# Mutating a minibinder against a bacterial thioesterase superfamily protein

The surface this binder covers runs from a largely hydrophobic stretch of strand and a neighboring loop to the end of a helix, where an aspartate adds negative charge. It belongs to a bacterial thioesterase superfamily protein, and the 85-residue minibinder meets it mainly with two strands.

Target sequence: MSQSFVHISQVYFDELDALGVLHHTRYLIHLERAQQKFFESLLDVADFNPDRDEDIYVVVHGLESRFREPVRKPGLIAVTYWIERIRSCGVTMRFSIRDPQGGTVYCDGRRTVCKLSGETHRPTPWTDRFRRAMEATLEPLPQRQPAEALNAVH

Starting binder: SRERLRREAKEVIRKYTGPPKEPGGPENFALLINVARLASGIRIIIEVIPKKPLSEETKRRIAEELKRLAKRVFPGARFIEVNVH

A model of the two together, with the target as the first chain:
Amino acid sequence: MSQSFVHISQVYFDELDALGVLHHTRYLIHLERAQQKFFESLLDVADFNPDRDEDIYVVVHGLESRFREPVRKPGLIAVTYWIERIRSCGVTMRFSIRDPQGGTVYCDGRRTVCKLSGETHRPTPWTDRFRRAMEATLEPLPQRQPAEALNAVH
Amino acid sequence: SRERLRREAKEVIRKYTGPPKEPGGPENFALLINVARLASGIRIIIEVIPKKPLSEETKRRIAEELKRLAKRVFPGARFIEVNVH
Repeated sequence: MSQSFVHISQVYFDELDALGVLHHTRYLIHLERAQQKFFESLLDVADFNPDRDEDIYVVVHGLESRFREPVRKPGLIAVTYWIERIRSCGVTMRFSIRDPQGGTVYCDGRRTVCKLSGETHRPTPWTDRFRRAMEATLEPLPQRQPAEALNAVH
Repeated sequence: SRERLRREAKEVIRKYTGPPKEPGGPENFALLINVARLASGIRIIIEVIPKKPLSEETKRRIAEELKRLAKRVFPGARFIEVNVH
């Protein structure tokens, strides 16, 4: 089971449409912002710098989304990502958007991005550092520390 | 482990938000914990979302206690971030 990343995002009142629900295009903005935070966490950086951090130069290659329940008020939403498949020049991530308090699922699906060279604008491989960071999330976390497991046996 | 961190983090936060209204009932906060084993080391991100507003001082105290707890549960952690909303 892949390790997940959760970003807490703020929905503002002006993002709600005339029907009182979060506009569909706003979901994409929250997904984009959360993906940036996810990549920052994998690169272990505080601020993106496109001149320094080549792995952030990505384009969306595909997006599949299912809208389940509307967001009907301003407040916090939880955007969760985990990696499903890593390719040399791209990655497919699964996502969910939910109410962090009540667990209602607003939206879920898949997001595929492709890394481009800043020089040629053509697909280019992830750096080894970033590829390894992504691969590390594919391994499950241990459920217990060894000392705790030994104590539990007794 | 993540289970120990989650269990003990709830106890820390309850000191400030109070216990559930009834035993086994929902907490007065949402708790989201990211633990990842990266090439650079263990990264821990803790998100606390209280149901009722907390003062800035209370948020700082919770964050400090949770950072210390995370370091205790994961001594090798290279990065610990705590956000109290």

All structures and outcomes here are computed predictions, not laboratory measurements. Each mutant is made from the best binder so far, the working design, and compared with it.

## Val35→Leu/Ala36→Phe

On the binder's first strand, Val35 grazes target Gln3 and Leu141, while Ala36 just reaches Gln3. Would Val35→Leu/Ala36→Phe hurt binding?

No, it should help greatly, and this becomes the working design. Leu35 rests against target Leu141, and Phe36 against target Gln3, Ser4, Phe5, Phe38 and Thr137. Binder Arg78 also gains a salt bridge to target Asp44. The larger side chains probably bury more surface, though their contributions aren't separated here.

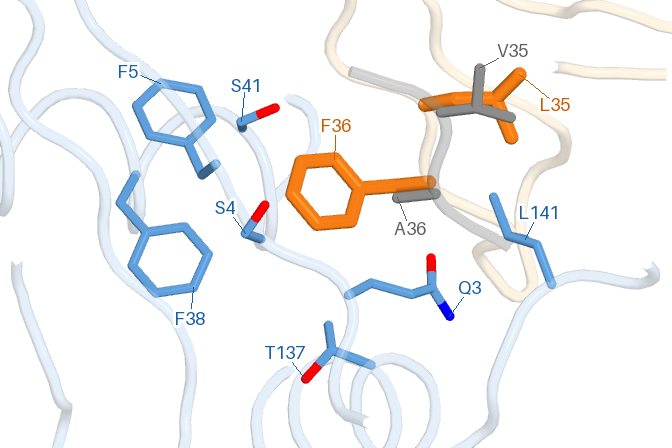
Val35→Leu/Ala36→Phe, with old side chains gray, new ones orange and target residues, including Phe5, Phe38 and Leu141, blue. Here and below, any dashes link polar atoms that lie close in one sampled model; the text goes by what most predictions agree on, which may be fewer bonds.

## Ser1→Gly

Binder Ser1 has no lasting target contact. Does Ser1→Gly weaken or strengthen binding?

Neither; predicted binding is steady, and serine stays. Glycine also makes no stable contact, and although binder Leu35 and Arg37 lose touch with target Leu141, there is no apparent cost.

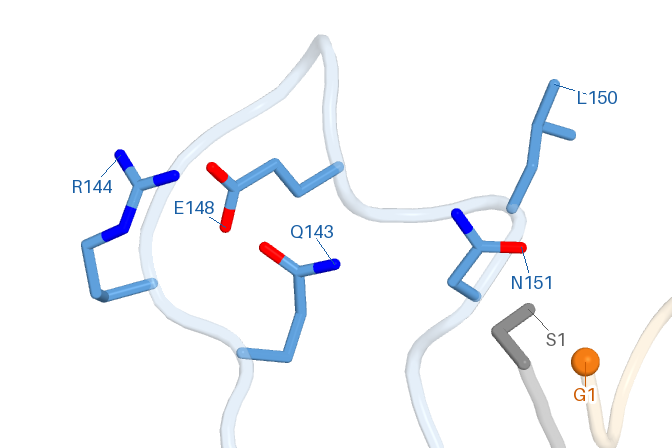
Ser1→Gly, shown with target Gln143, Arg144 and Glu148.

## Phe36→Tyr

Binder Phe36 nestles against target Phe5 and Phe38, among others. Does the Phe36→Tyr mutant bind more tightly than the working design?

No, less tightly, by prediction. Tyrosine hydrogen-bonds to the backbone of target Ser4 and Phe5 but loses Phe38. Accommodating the hydroxyl may cost more in hydrophobic packing than those bonds repay.

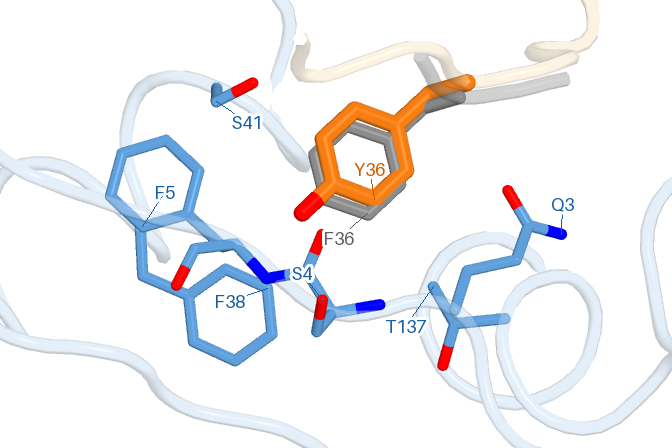
Phe36→Tyr, shown with target Ser4, Phe5 and Phe38.

## Arg43→Tyr

Arg43, on the binder's second strand, hydrogen-bonds to target Ser41 and forms a salt bridge with target Asp44. Would switching to Arg43→Tyr improve the binder?

No, it's a large predicted setback. Tyrosine touches both residues without those polar bonds, the binder shifts position, and its Ser40 loses a hydrogen bond to Asp44. The missing positive charge is a likely cause.

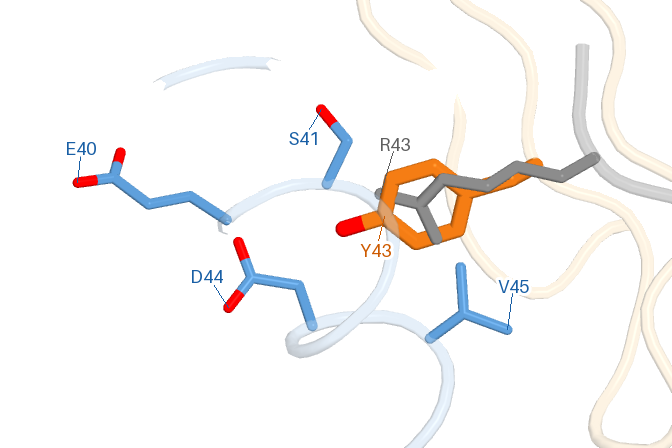
Arg43→Tyr, shown with target Ser41 and Asp44.

## Arg2→Glu/Arg43→Tyr

Arg2, in the binder's first helix, only brushes target Leu141, while Arg43 pairs with target Asp44. Would Arg2→Glu/Arg43→Tyr outcompete the working design?

No, it is expected to lose badly. Glu2 remains peripheral. Tyr43 hydrogen-bonds to Asp44 this time, but the salt bridge and binder Ser40's bond are gone, suggesting that a neutral donor is a poor substitute.

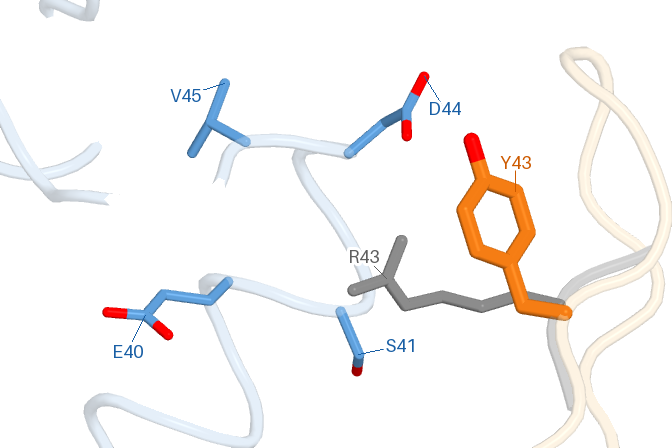
Arg43→Tyr in the double mutant, with target Ser41 and Asp44.

## Arg37→Pro

First-strand Arg37 lies against target Leu141 and Pro142. Would Arg37→Pro hurt how the binder sticks?

No, no real effect is predicted, and arginine stays. Proline keeps the Leu141 contact, while binder Asn34 loses its packing against target Val6. Proline often disrupts strands, but this spot seems tolerant.

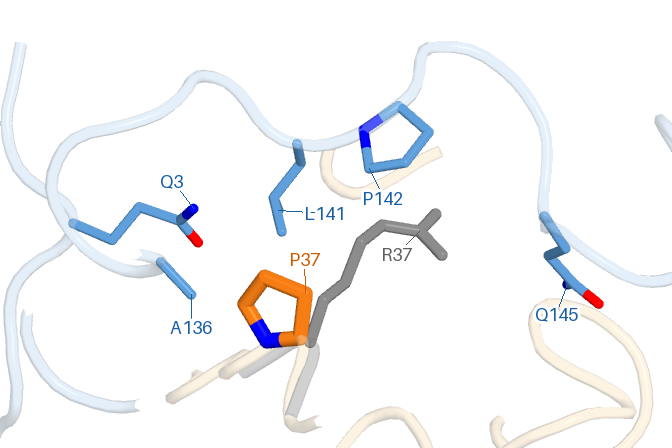
Arg37→Pro, shown with target Leu141 and Pro142.

## Ser40→Lys/Arg43→Gln

The binder's loop residue Ser40 and its Arg43 both engage target Asp44. Does Ser40→Lys/Arg43→Gln weaken or strengthen binding?

It sharply weakens predicted binding. Gln43 hydrogen-bonds to target Ser41, but neither new residue holds Asp44, and Lys40 sits near the target's positive Arg129. Lost attraction and added repulsion may both contribute.

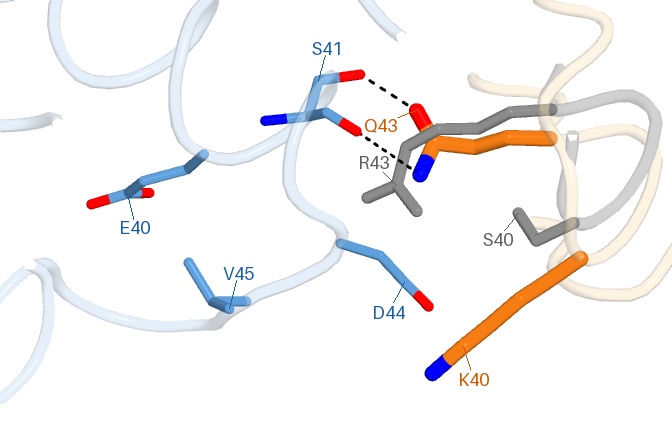
Ser40→Lys/Arg43→Gln, shown with target Ser41 and Asp44.

## His85→Asn

The binder's last residue, His85, leans on target Ile8 and Leu76. Does His85→Asn bind more tightly than the working design?

No, it is modelled to bind less tightly. Asparagine keeps only Leu76, probably because its small amide covers less hydrophobic surface than a ring.

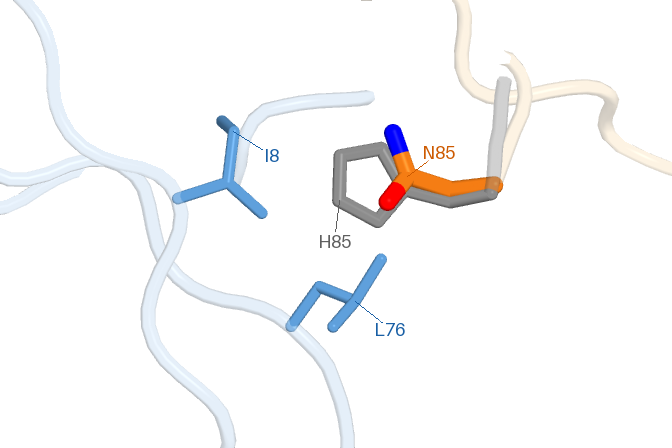
His85→Asn, shown with target Ile8 and Leu76.

## Arg4→Tyr

Arg4, in the binder's first helix, has no consistent target partner. Would adopting Arg4→Tyr be an improvement?

No, it's predicted to be a lateral change and is left behind. Tyrosine finds no partner either, which likely explains the indifference.

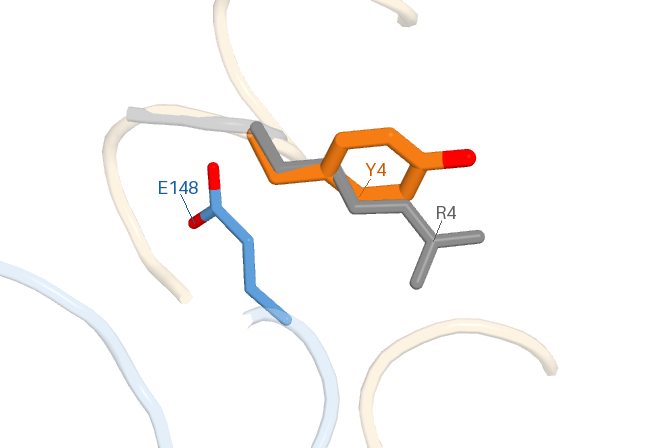
Arg4→Tyr, shown with target Glu148.

## Arg43→Ser

Binder Arg43 reaches across to target Ser41 and Asp44. Would Arg43→Ser outcompete the working design?

No, it should lose by a wide margin. Serine holds neither residue, presumably being too short as well as uncharged. Binder Glu3 also ends up near the like charge of target Glu148.

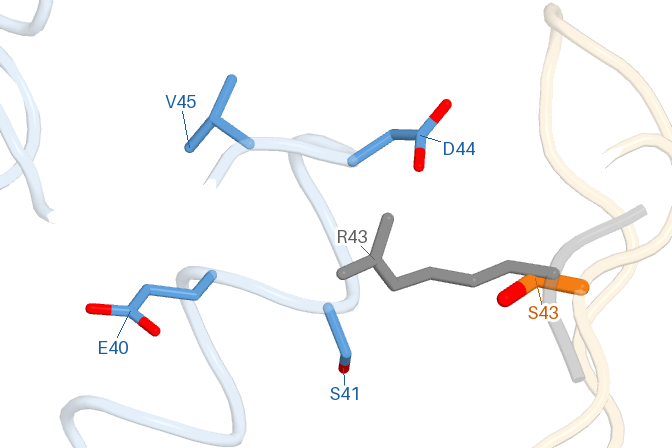
Arg43→Ser, shown with target Ser41 and Asp44.

## Ile49→Val

Second-strand Ile49 contacts target Ile8, Leu76 and Pro100, and its backbone hydrogen-bonds to target Gln101. Would Ile49→Val hurt binding?

No, it should actually help, and it joins the working design. Valine, also beta-branched but one carbon smaller, keeps the same partners, so the contacts don't explain the gain.

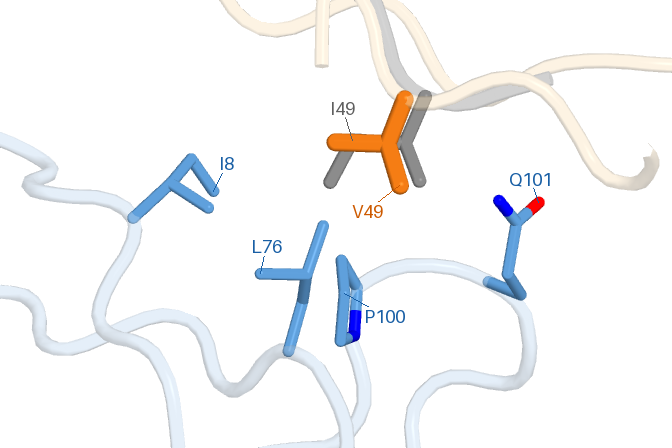
Ile49→Val, shown with target Ile8, Leu76, Pro100 and Gln101.

## Phe29→Met/Arg43→Thr

First-strand Phe29 skims target Gln101, while binder Arg43 pairs with target Asp44. Does Phe29→Met/Arg43→Thr weaken or strengthen binding?

It weakens it in the prediction. Met29 still skims Gln101, Thr43 hardly reaches Asp44, and binder Ser40 loses its bond there. The lost salt bridge is the likelier cause, though neither mutation is tested alone.

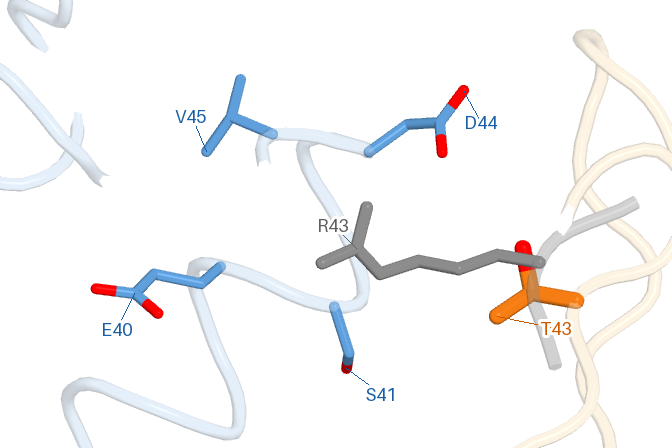
Arg43→Thr, shown with target Ser41 and Asp44.

## Ala30→Met/Phe36→Val

First-strand Ala30 makes a backbone hydrogen bond to target Gln101, and binder Phe36 meets target Phe5 and Phe38. Does Ala30→Met/Phe36→Val bind more tightly than the working design?

No, its computed binding is far weaker. Met30 trades Gln101 for target Pro100, and Val36 only grazes target Phe5, Ser41 and Leu42. The lost bond, the lost aromatic packing or both could be responsible.

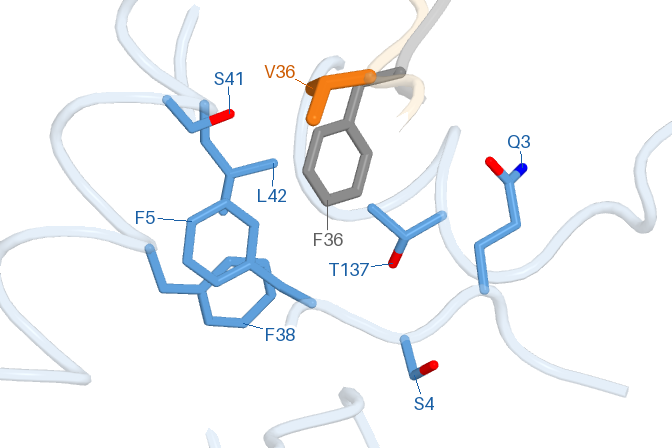
Phe36→Val, shown with target Phe5, Phe38 and Leu42.

## Pro50→His

Second-strand Pro50 makes only glancing contact with target Gln101. Would switching to Pro50→His improve the binder?

No, it's a predicted setback. Histidine's contact is equally faint, so the interface offers no explanation. Proline's rigidity may help shape the backbone.

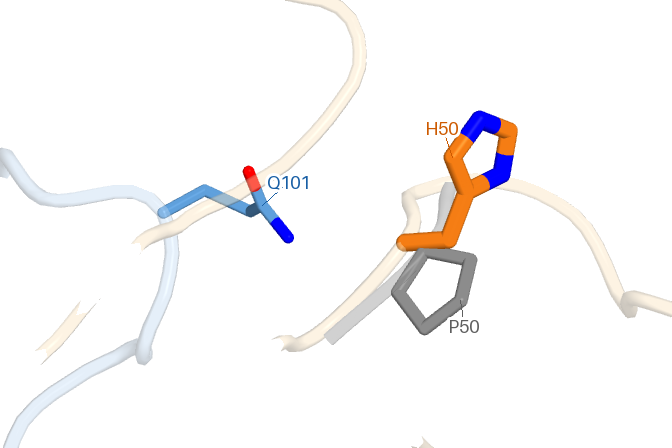
Pro50→His, shown with target Gln101.

## His85→Tyr

Binder His85 spans target Ile8 and Leu76. Would His85→Tyr outcompete the working design?

Plausibly not; they look evenly matched in the model, and histidine stays. Tyrosine keeps both contacts where asparagine kept one, suggesting that a ring is what matters.

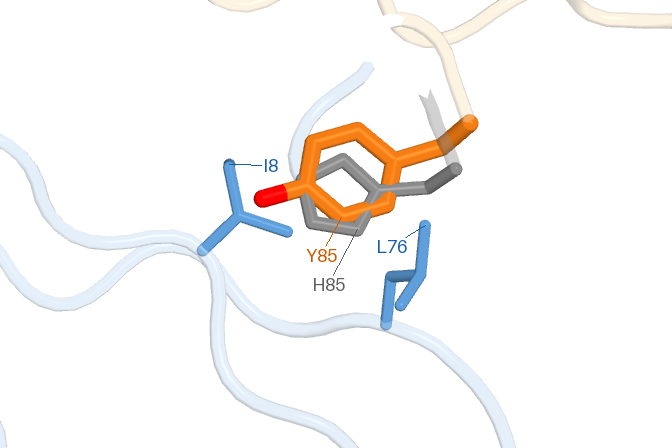
His85→Tyr, shown with target Ile8 and Leu76.

## Leu38→Tyr

First-strand Leu38 lightly brushes target Ser41, Leu42, Asp44 and Ala133. Would Leu38→Tyr hurt binding?

No, little effect is expected, and leucine stays. Tyrosine hydrogen-bonds to Ser41's backbone and rests on Asp44, but binder Ser40 loses its bond to that aspartate. Gains and losses may cancel.

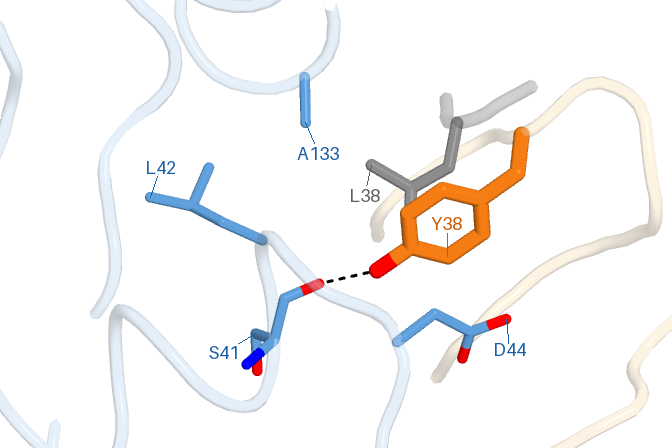
Leu38→Tyr, shown with target Ser41, Leu42, Asp44 and Ala133.

## Asn34→Leu

First-strand Asn34 touches target Phe5 and hydrogen-bonds to the backbone of target Val6. Does Asn34→Leu weaken or strengthen binding?

It greatly weakens modelled binding. Leucine touches both residues but cannot make that bond, and binder Ala30, Leu32 and Phe36 each lose a contact. The amide probably keeps the strand aligned on the target.

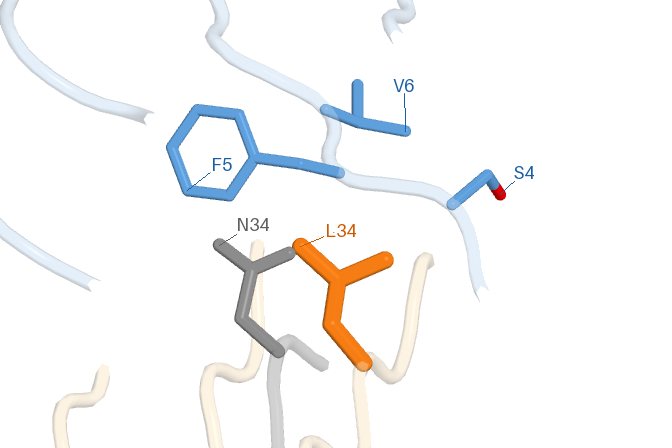
Asn34→Leu, shown with target Ser4, Phe5 and Val6.

## Leu32→Phe

First-strand Leu32 sits on target Val6 and Ile8. Does Leu32→Phe bind more tightly than the working design?

Yes, it is predicted to bind more tightly, and it is kept. Phenylalanine retains both contacts and adds target Pro100. The wider hydrophobic coverage likely outweighs binder Phe36's loss of target Thr137.

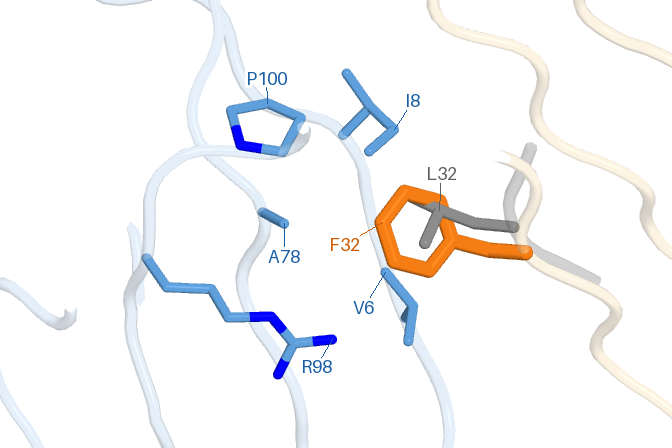
Leu32→Phe, shown with target Val6, Ile8 and Pro100.

## What this target wants from a binder

The best design overall carries Leu32→Phe/Val35→Leu/Ala36→Phe/Ile49→Val. It is predicted to bind far better than the starting binder, with a confidently modelled interface.

Final binder: SRERLRREAKEVIRKYTGPPKEPGGPENFALFINLFRLASGIRIIIEVVPKKPLSEETKRRIAEELKRLAKRVFPGARFIEVNVH

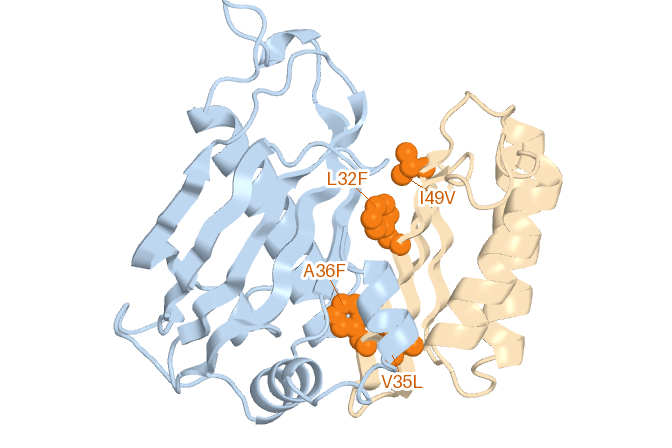
The final complex, with the target pale blue, the binder pale orange and side chains that differ from the start as orange spheres.

The predictions favor hydrophobic coverage of two patches. Binder Phe36 sits against target Phe5, Phe38 and Leu42. Around target Ile8, the binder does best with phenylalanine at 32, valine at 49 and a ring, histidine or tyrosine, at 85.

They also favor specific polar anchors: binder Asn34 for the backbone of target Val6, and binder Arg43, accompanied by Ser40 and Arg78, for target Asp44. Every mutant lacking Arg43 fares worse.

The changes they warn against in the binder are removing that charge, replacing Asn34 with a hydrophobe, adding a hydroxyl to Phe36, shrinking His85 and exchanging Pro50 for histidine. A small residue at 36 or a positive one at 40 is also suspect, though both appear only alongside other changes. Mutations at positions 1 and 4, which lack lasting target contacts, bring no predicted gain.